# Designing a minibinder for molybdenum cofactor biosynthesis protein B

Target, molybdenum cofactor biosynthesis protein B: MKAGVLTVSDKGARGEREDLSGKILMEKLSEAGFEVAAYEIVPDEYEEIVALLVDWADRLQLPLILTTGGTGLSPRDVTPEATRAVLEKEIPGIAETLRAKGLEHTPYSMLSRGLAGIRRKSLIINLPGSPRAVEEAWEVLSPVLRHAIEKIQGSEAECARG

Starting binder: SRMARIEEIMAEFDPDAADEARALFERVFEEQKEKVAAGEIPPAPEGELSEEMRREFLAQLLELMRRKAREYLERKRAEQQ

Predicted complex (target, then binder):
Amino acid sequence: MKAGVLTVSDKGARGEREDLSGKILMEKLSEAGFEVAAYEIVPDEYEEIVALLVDWADRLQLPLILTTGGTGLSPRDVTPEATRAVLEKEIPGIAETLRAKGLEHTPYSMLSRGLAGIRRKSLIINLPGSPRAVEEAWEVLSPVLRHAIEKIQGSEAECARG
Amino acid sequence: SRMARIEEIMAEFDPDAADEARALFERVFEEQKEKVAAGEIPPAPEGELSEEMRREFLAQLLELMRRKAREYLERKRAEQQ
Repeated sequence: MKAGVLTVSDKGARGEREDLSGKILMEKLSEAGFEVAAYEIVPDEYEEIVALLVDWADRLQLPLILTTGGTGLSPRDVTPEATRAVLEKEIPGIAETLRAKGLEHTPYSMLSRGLAGIRRKSLIINLPGSPRAVEEAWEVLSPVLRHAIEKIQGSEAECARG
Repeated sequence: SRMARIEEIMAEFDPDAADEARALFERVFEEQKEKVAAGEIPPAPEGELSEEMRREFLAQLLELMRRKAREYLERKRAEQQ
């Protein structure tokens, strides 16, 4: 089961910041049995985020795409808007649960604008930018990811009908 | 530049996709200049698209990418046969 990790960071894209959050995500995915088939760092630029999400969902057909960064209140934070532009269905409960988990650790979790949803056969989830918040989000997501992906991909029943 | 990264992404689809994306941007940019000259939309900063024209560019880029992705997958299936 393949996954992609997309880090959205102006400084990361210029090589001025180590991508600790992306590294944590790749480690967590590998430990859970996913193949990290794609990893990129892009600047906080709307069209570039859109193009990469579409490339990964439509061309690479990755079942799971995780983003980190660009979900706050800064004028440069545009990951949710770029994600909304490519989603075909939203899954509000994922984003709501991630924010609720974050509230156990910080009131600032309520300010996160991250989304989650479906494009074609891909599950796309926005995660916060900090390494700690990524770890917290993973605790919530990891138990349900395989089930969600299987539902999105169409199960054995869908394949049996042709 | 912003277009340079988009062109790099598009090049993964096929050799012509980057050029098609650039040509799309240039066409939308020329449409903006015409609309500004006709008074239909306000001017934008030099070298930039207005919000309305950015939405138009994005809509067309998404459609281009959808087509290119379909063509890419068809080629890959044919290569495996």

However plausible they seem, all the structures and binding effects here are computed predictions, not measurements.

## The binder's N-terminus and third helix

After replacing R with N at binder position 2, how well does the design bind? It is predicted to bind far less well than the starting design, our reference. R2 forms a salt bridge with target E45 and rests against E47, whereas the mutant has no reliable bound arrangement. A short, neutral asparagine probably cannot serve this acidic patch.

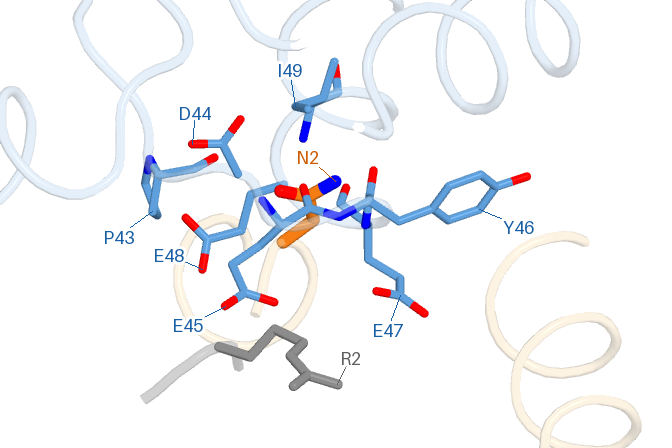
R to N at position 2, overlaid on the reference pose, with the old side chain gray, the new one orange and target residues, including E45 and E47, blue. The close-ups each come from a single predicted structure, whose polar contacts are dashed; a bond that most other predictions lack is treated as absent in the text.

Assuming a mutant with L to H at position 58 were built, would it beat the reference? Probably not; it is expected to fall far short. L58, in the third helix, lies against target Y46 and V50, and with histidine the binder's placement becomes uncertain. A polar ring may be a poor match for that hydrophobic surface.

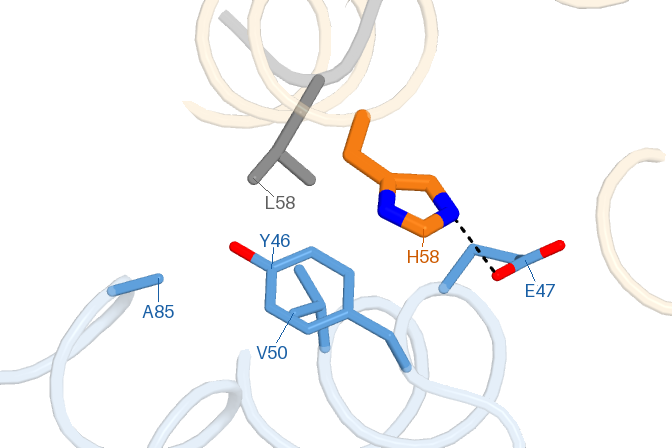
L to H at position 58, with target Y46, E47, V50 and A85.

Is Y to D at position 72 harmful or helpful to the complex? Very harmful, by prediction. Binder Y72 leans on target R59, but the mutant cannot be placed with confidence. Although aspartate could in principle pair with arginine, the broad ring seems more useful here than an opposite charge.

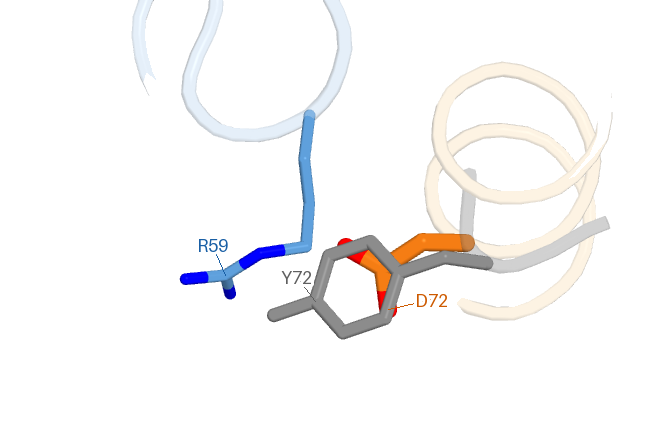
Y to D at position 72, overlaid on the reference pose beside target R59.

What do R to K at position 5 and R to Q at position 54 together do to affinity? They sharply reduce predicted affinity. Binder R5 and R54 form salt bridges with target E48 and E47 respectively, and no dependable pose emerges without them. Poorer charge pairing is a likely cause, though neither replacement can be blamed separately.

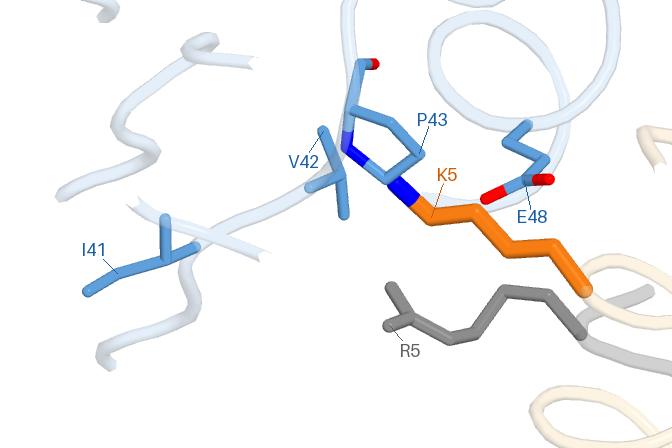
R to K at position 5, overlaid on the reference pose near target I41, V42, P43 and E48.

Consider R to Q at position 66. Does it raise, lower or preserve binding? It raises modelled binding greatly, and this mutant becomes the reference. Binder R66 sits near target R119, another positive charge, while glutamine only grazes target D58, R119 and R120. The benefit plausibly comes from relieving repulsion.

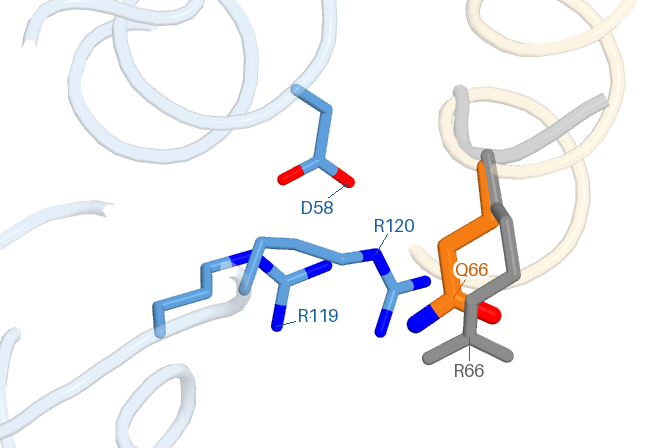
R to Q at position 66, with target D58, R119 and R120.

## Around the target's charged side chains

Does a mutant with R to A at position 5 and R to S at position 54 bind more tightly than the reference? No, computed binding is much weaker. In this reference, binder R5 pairs with target E40 and lies along E48, while binder R54 pairs with target E47. Small neutral side chains cannot make those bridges, and the mutant finds no convincing fit. Again, the two effects cannot be separated.

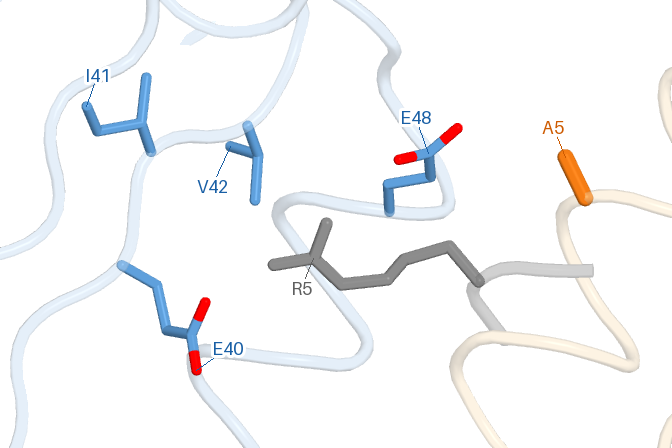
R to A at position 5, overlaid on the reference pose near target E40, I41, V42 and E48.

After a replacement of E with R at position 8, how well does the binder hold on? Better, the prediction says, so the reference now includes R8. Neither side chain at this first-helix position keeps a steady contact with the target, although binder R5 switches its salt bridge from target E40 to E48. Extra positive charge may suit the acidic surface at a distance, but direct contacts do not explain the gain.

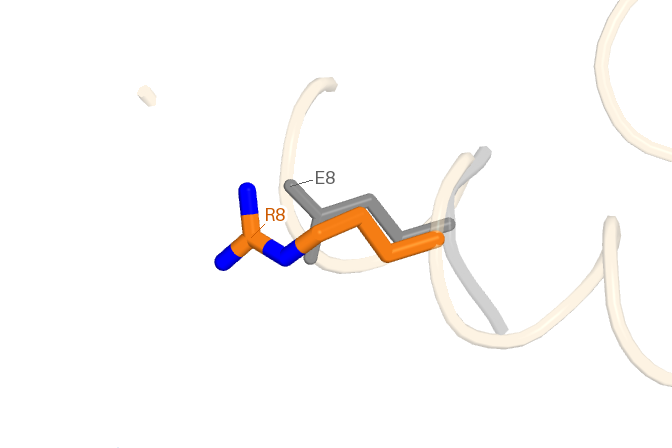
E to R at position 8, with no target residue near enough to be drawn.

If Q to R at position 66 were built into this reference, would it come out ahead? Probably not; its predicted binding is far weaker, so Q66 stays. Glutamine brushes target D58, R119 and R120, while the restored arginine brushes only D58. No close approach of like charges appears this time, but the result agrees with arginine being unwelcome near those basic residues.

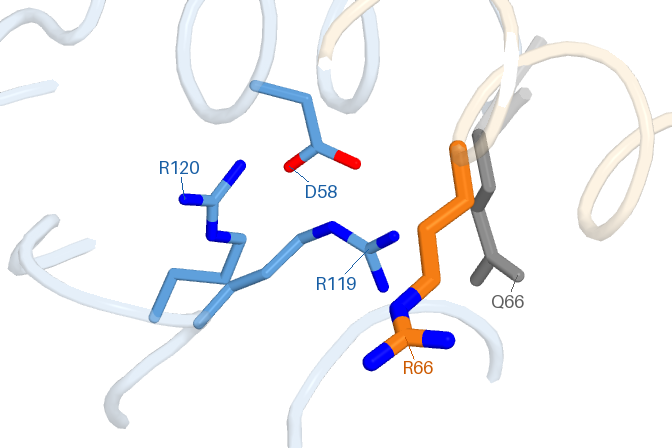
Q to R at position 66, with target D58, R119 and R120.

Does Y to Q at position 72 help or harm the complex? It is predicted to do serious harm. With the tyrosine no longer lying against target R59, the binding arrangement is uncertain. Both an acid and a neutral amide fare badly here, which suggests that the ring's flat surface is what matters.

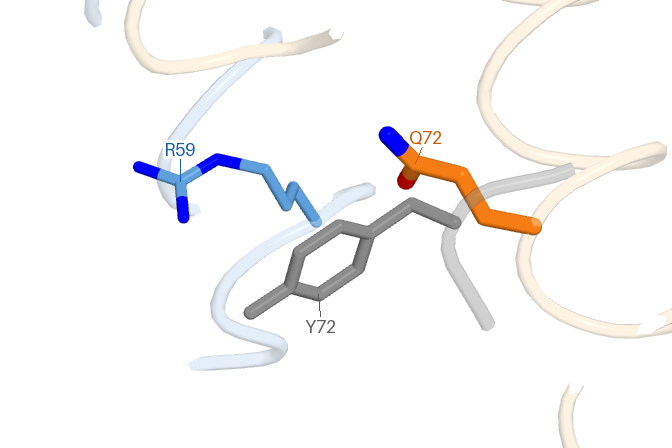
Y to Q at position 72, with target R59.

## The target's helical face

What does F to Y at position 13 do to affinity? It leaves predicted affinity about where it is, and the reference is unchanged. Either ring, projecting from the first helix, sits against target D55 and R59, and tyrosine adds a hydrogen bond to D55. Binder R5 also gains contacts with target E40, I41 and V42. Added contacts need not bring a gain, perhaps because polar groups give up water to make them.

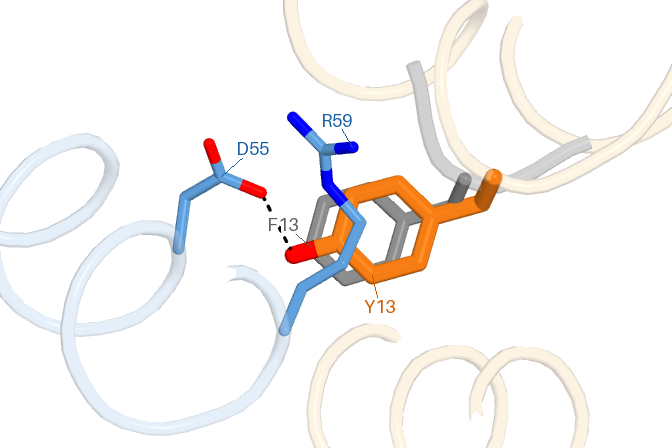
F to Y at position 13, with target D55 and R59.

Now take F to Y at position 13 together with L to I at position 62. Does binding rise, fall or hold? It is computed to rise, and both replacements enter the reference. Y13 again hydrogen-bonds to target D55, and I62, like leucine, meets target V50 and V54. Elsewhere, binder R5 settles against target V42, and binder R54 and L58 against target E47. Since Y13 alone changes little, isoleucine appears to make the difference, at least alongside Y13, possibly by adjusting how the third helix sits.

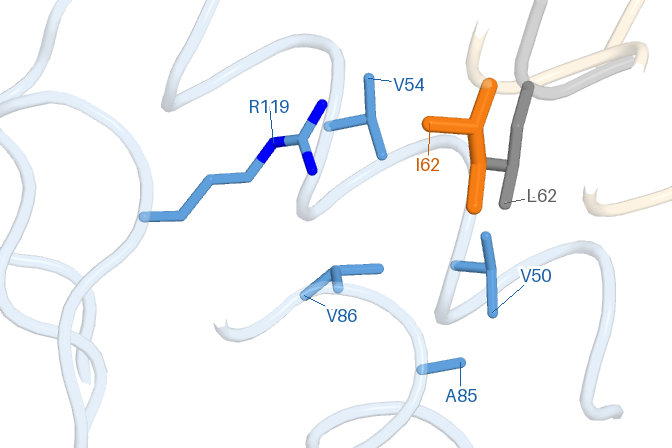
L to I at position 62, with target V50, V54, A85, V86 and R119.

Does the mutant with L to F at position 58 grip the target more tightly than the reference? No, its predicted binding is weaker. Phenylalanine touches the same target residues as leucine, Y46, E47 and V50, but binder R2 loses its packing against target E48, as does binder R54 against target E47. The larger ring may prop the surfaces apart.

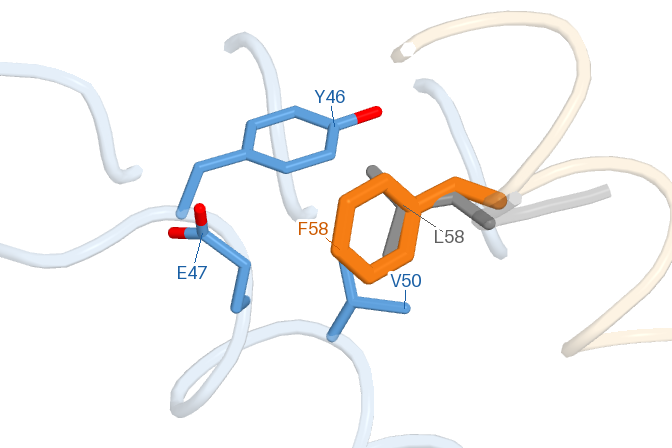
L to F at position 58, with target Y46, E47 and V50.

After R to G at position 5, how well does the design bind? About as well as before, by prediction, and the reference keeps R5. The arginine forms salt bridges with target E40 and E48 and touches V42, whereas glycine scarcely reaches E48. Binder R2 and R54 lose some packing too, so the contacts do not explain this tolerance. It hints that losing R54 is what hurts the earlier double mutants, though their backgrounds differ and R54 is not replaced alone.

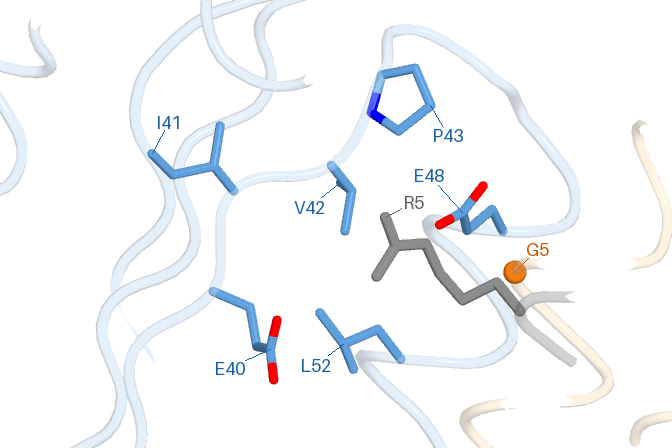
R to G at position 5, with target residues including E40, V42 and E48.

Suppose L to H at position 73 were built. Would it outdo the reference? Probably not; the two are predicted to be about even, and leucine stays. Both touch target Q61, and histidine adds hydrogen bonds to it and to the backbone of target D58 and R59. Binder A69, however, loses contact with target R59, so gains and costs may cancel.

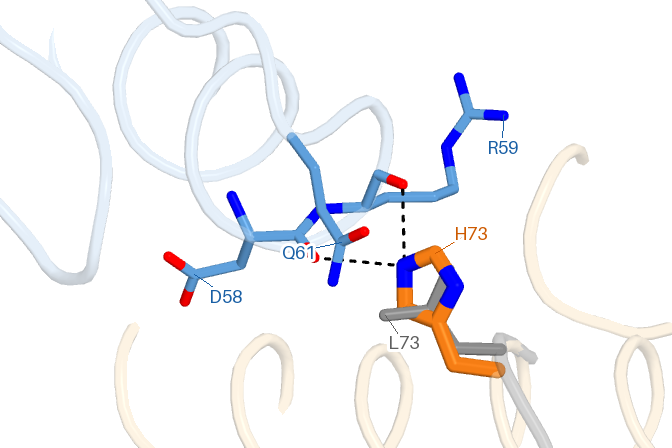
L to H at position 73, with target D58, R59 and Q61.

Is I to N at position 9 good or bad for the complex? Very bad, according to the computation. I9 nestles from the first helix against target A51, L52 and D55, and the mutant has no trustworthy pose. This largely hydrophobic spot probably offers an amide little in return for shedding water.

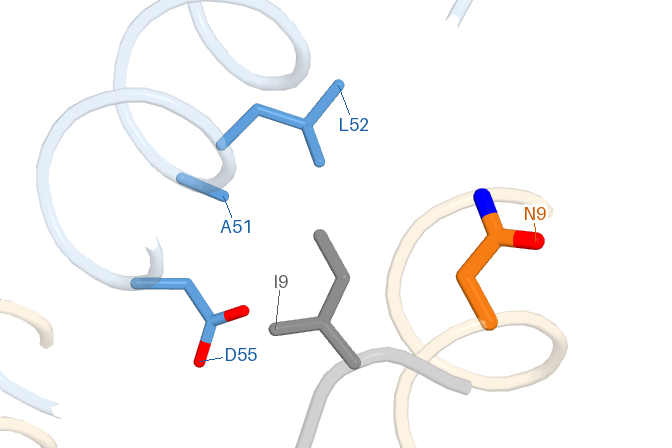
I to N at position 9, overlaid on the reference pose near target A51, L52 and D55.

## The middle of the binder's third helix

It is a basic question, but what does A to E at position 69 do to affinity? It greatly reduces the expected affinity. Alanine fits against target D58 and R59. Glutamate gains a salt bridge with target R120 but presses its negative charge close to D58, and binder L73 loses contact with target Q61. Repulsion and crowding seem to outweigh the new bridge.

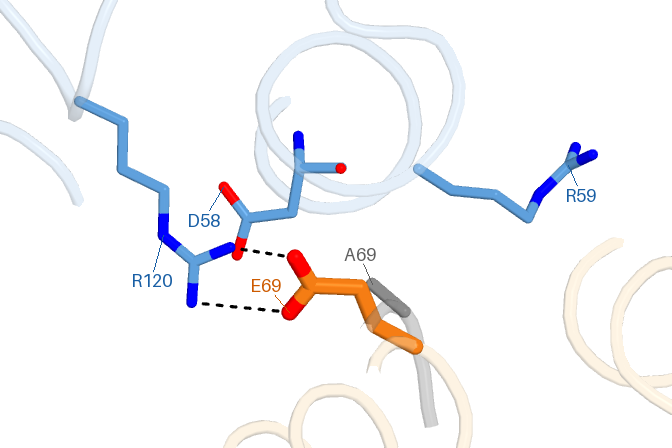
A to E at position 69, with target D58, R59 and R120.

Consider L to G at position 58. Does it strengthen, weaken or preserve binding? It strengthens predicted binding, and the mutant becomes the reference. Leucine rests on target Y46, E47 and V50, while glycine only skims Y46 and V50. Binder R54 loses packing against target E47 but gains a salt bridge with E45, and binder R55 now lies against target Y46 and E81. Glycine usually costs a helix stability, yet removing bulk may let its neighbors approach, which also fits the poorer results with histidine and phenylalanine.

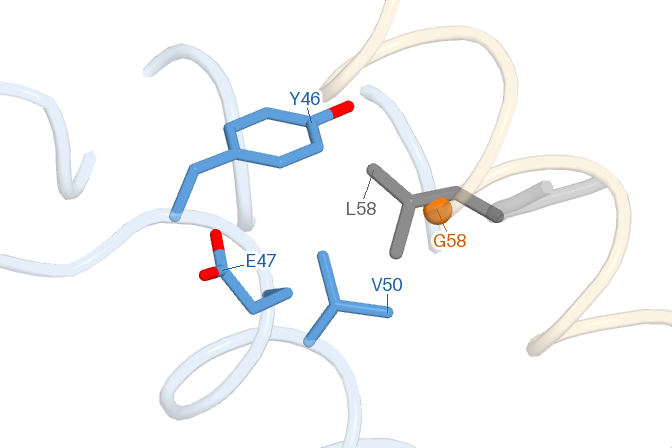
L to G at position 58, with target Y46, E47 and V50.

With I to Q at position 62, does the binder hold the target more tightly than the reference does? No, modelled binding is essentially unchanged, and isoleucine stays. I62 contacts target V50, V54, A85 and V86. Glutamine lies against target V54, V86 and R119 and hydrogen-bonds to R119 and the A85 backbone, while binder Q66 loses its own bond to R119. One set of interactions apparently substitutes for another.

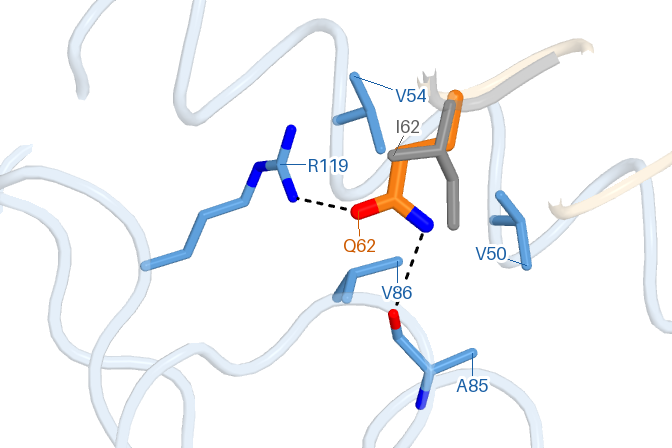
I to Q at position 62, with target V50, V54, A85, V86 and R119.

## The interface as a whole

The best design overall carries E to R at position 8, F to Y at position 13, L to G at position 58, L to I at position 62 and R to Q at position 66. It is predicted to bind far better than the start, with a confidently modelled interface.

Its sequence: SRMARIERIMAEYDPDAADEARALFERVFEEQKEKVAAGEIPPAPEGELSEEMRREFGAQLIELMQRKAREYLERKRAEQQ

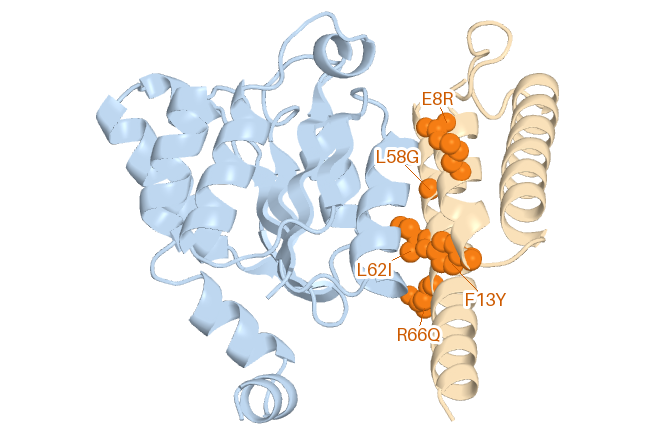
The whole final complex, with the target pale blue, the binder pale orange and side chains that differ from the start as orange spheres.

What, then, does this target want from a binder? The predictions favor positive charge facing target E45 and E47, supplied by arginine at binder position 2 and probably 54. Arginine also beats glutamate at position 8 without a steady contact, whereas binder R5 appears dispensable despite its salt bridges.

Along the target's helical face, they favor a hydrophobic side chain such as isoleucine at binder position 9 and a tyrosine ring at 72 against target R59. Position 13 accepts phenylalanine or tyrosine, 62 does well with isoleucine or glutamine, and 73 takes leucine or histidine. Small residues are preferred at 58 and 69, glycine and alanine respectively, and neutral glutamine at 66.

The predictions argue against bulky rings at binder position 58, small polar substitutes at 2, 9 or 72, and like charges brought together, whether arginine at 66 near target R119 or glutamate at 69 beside target D58.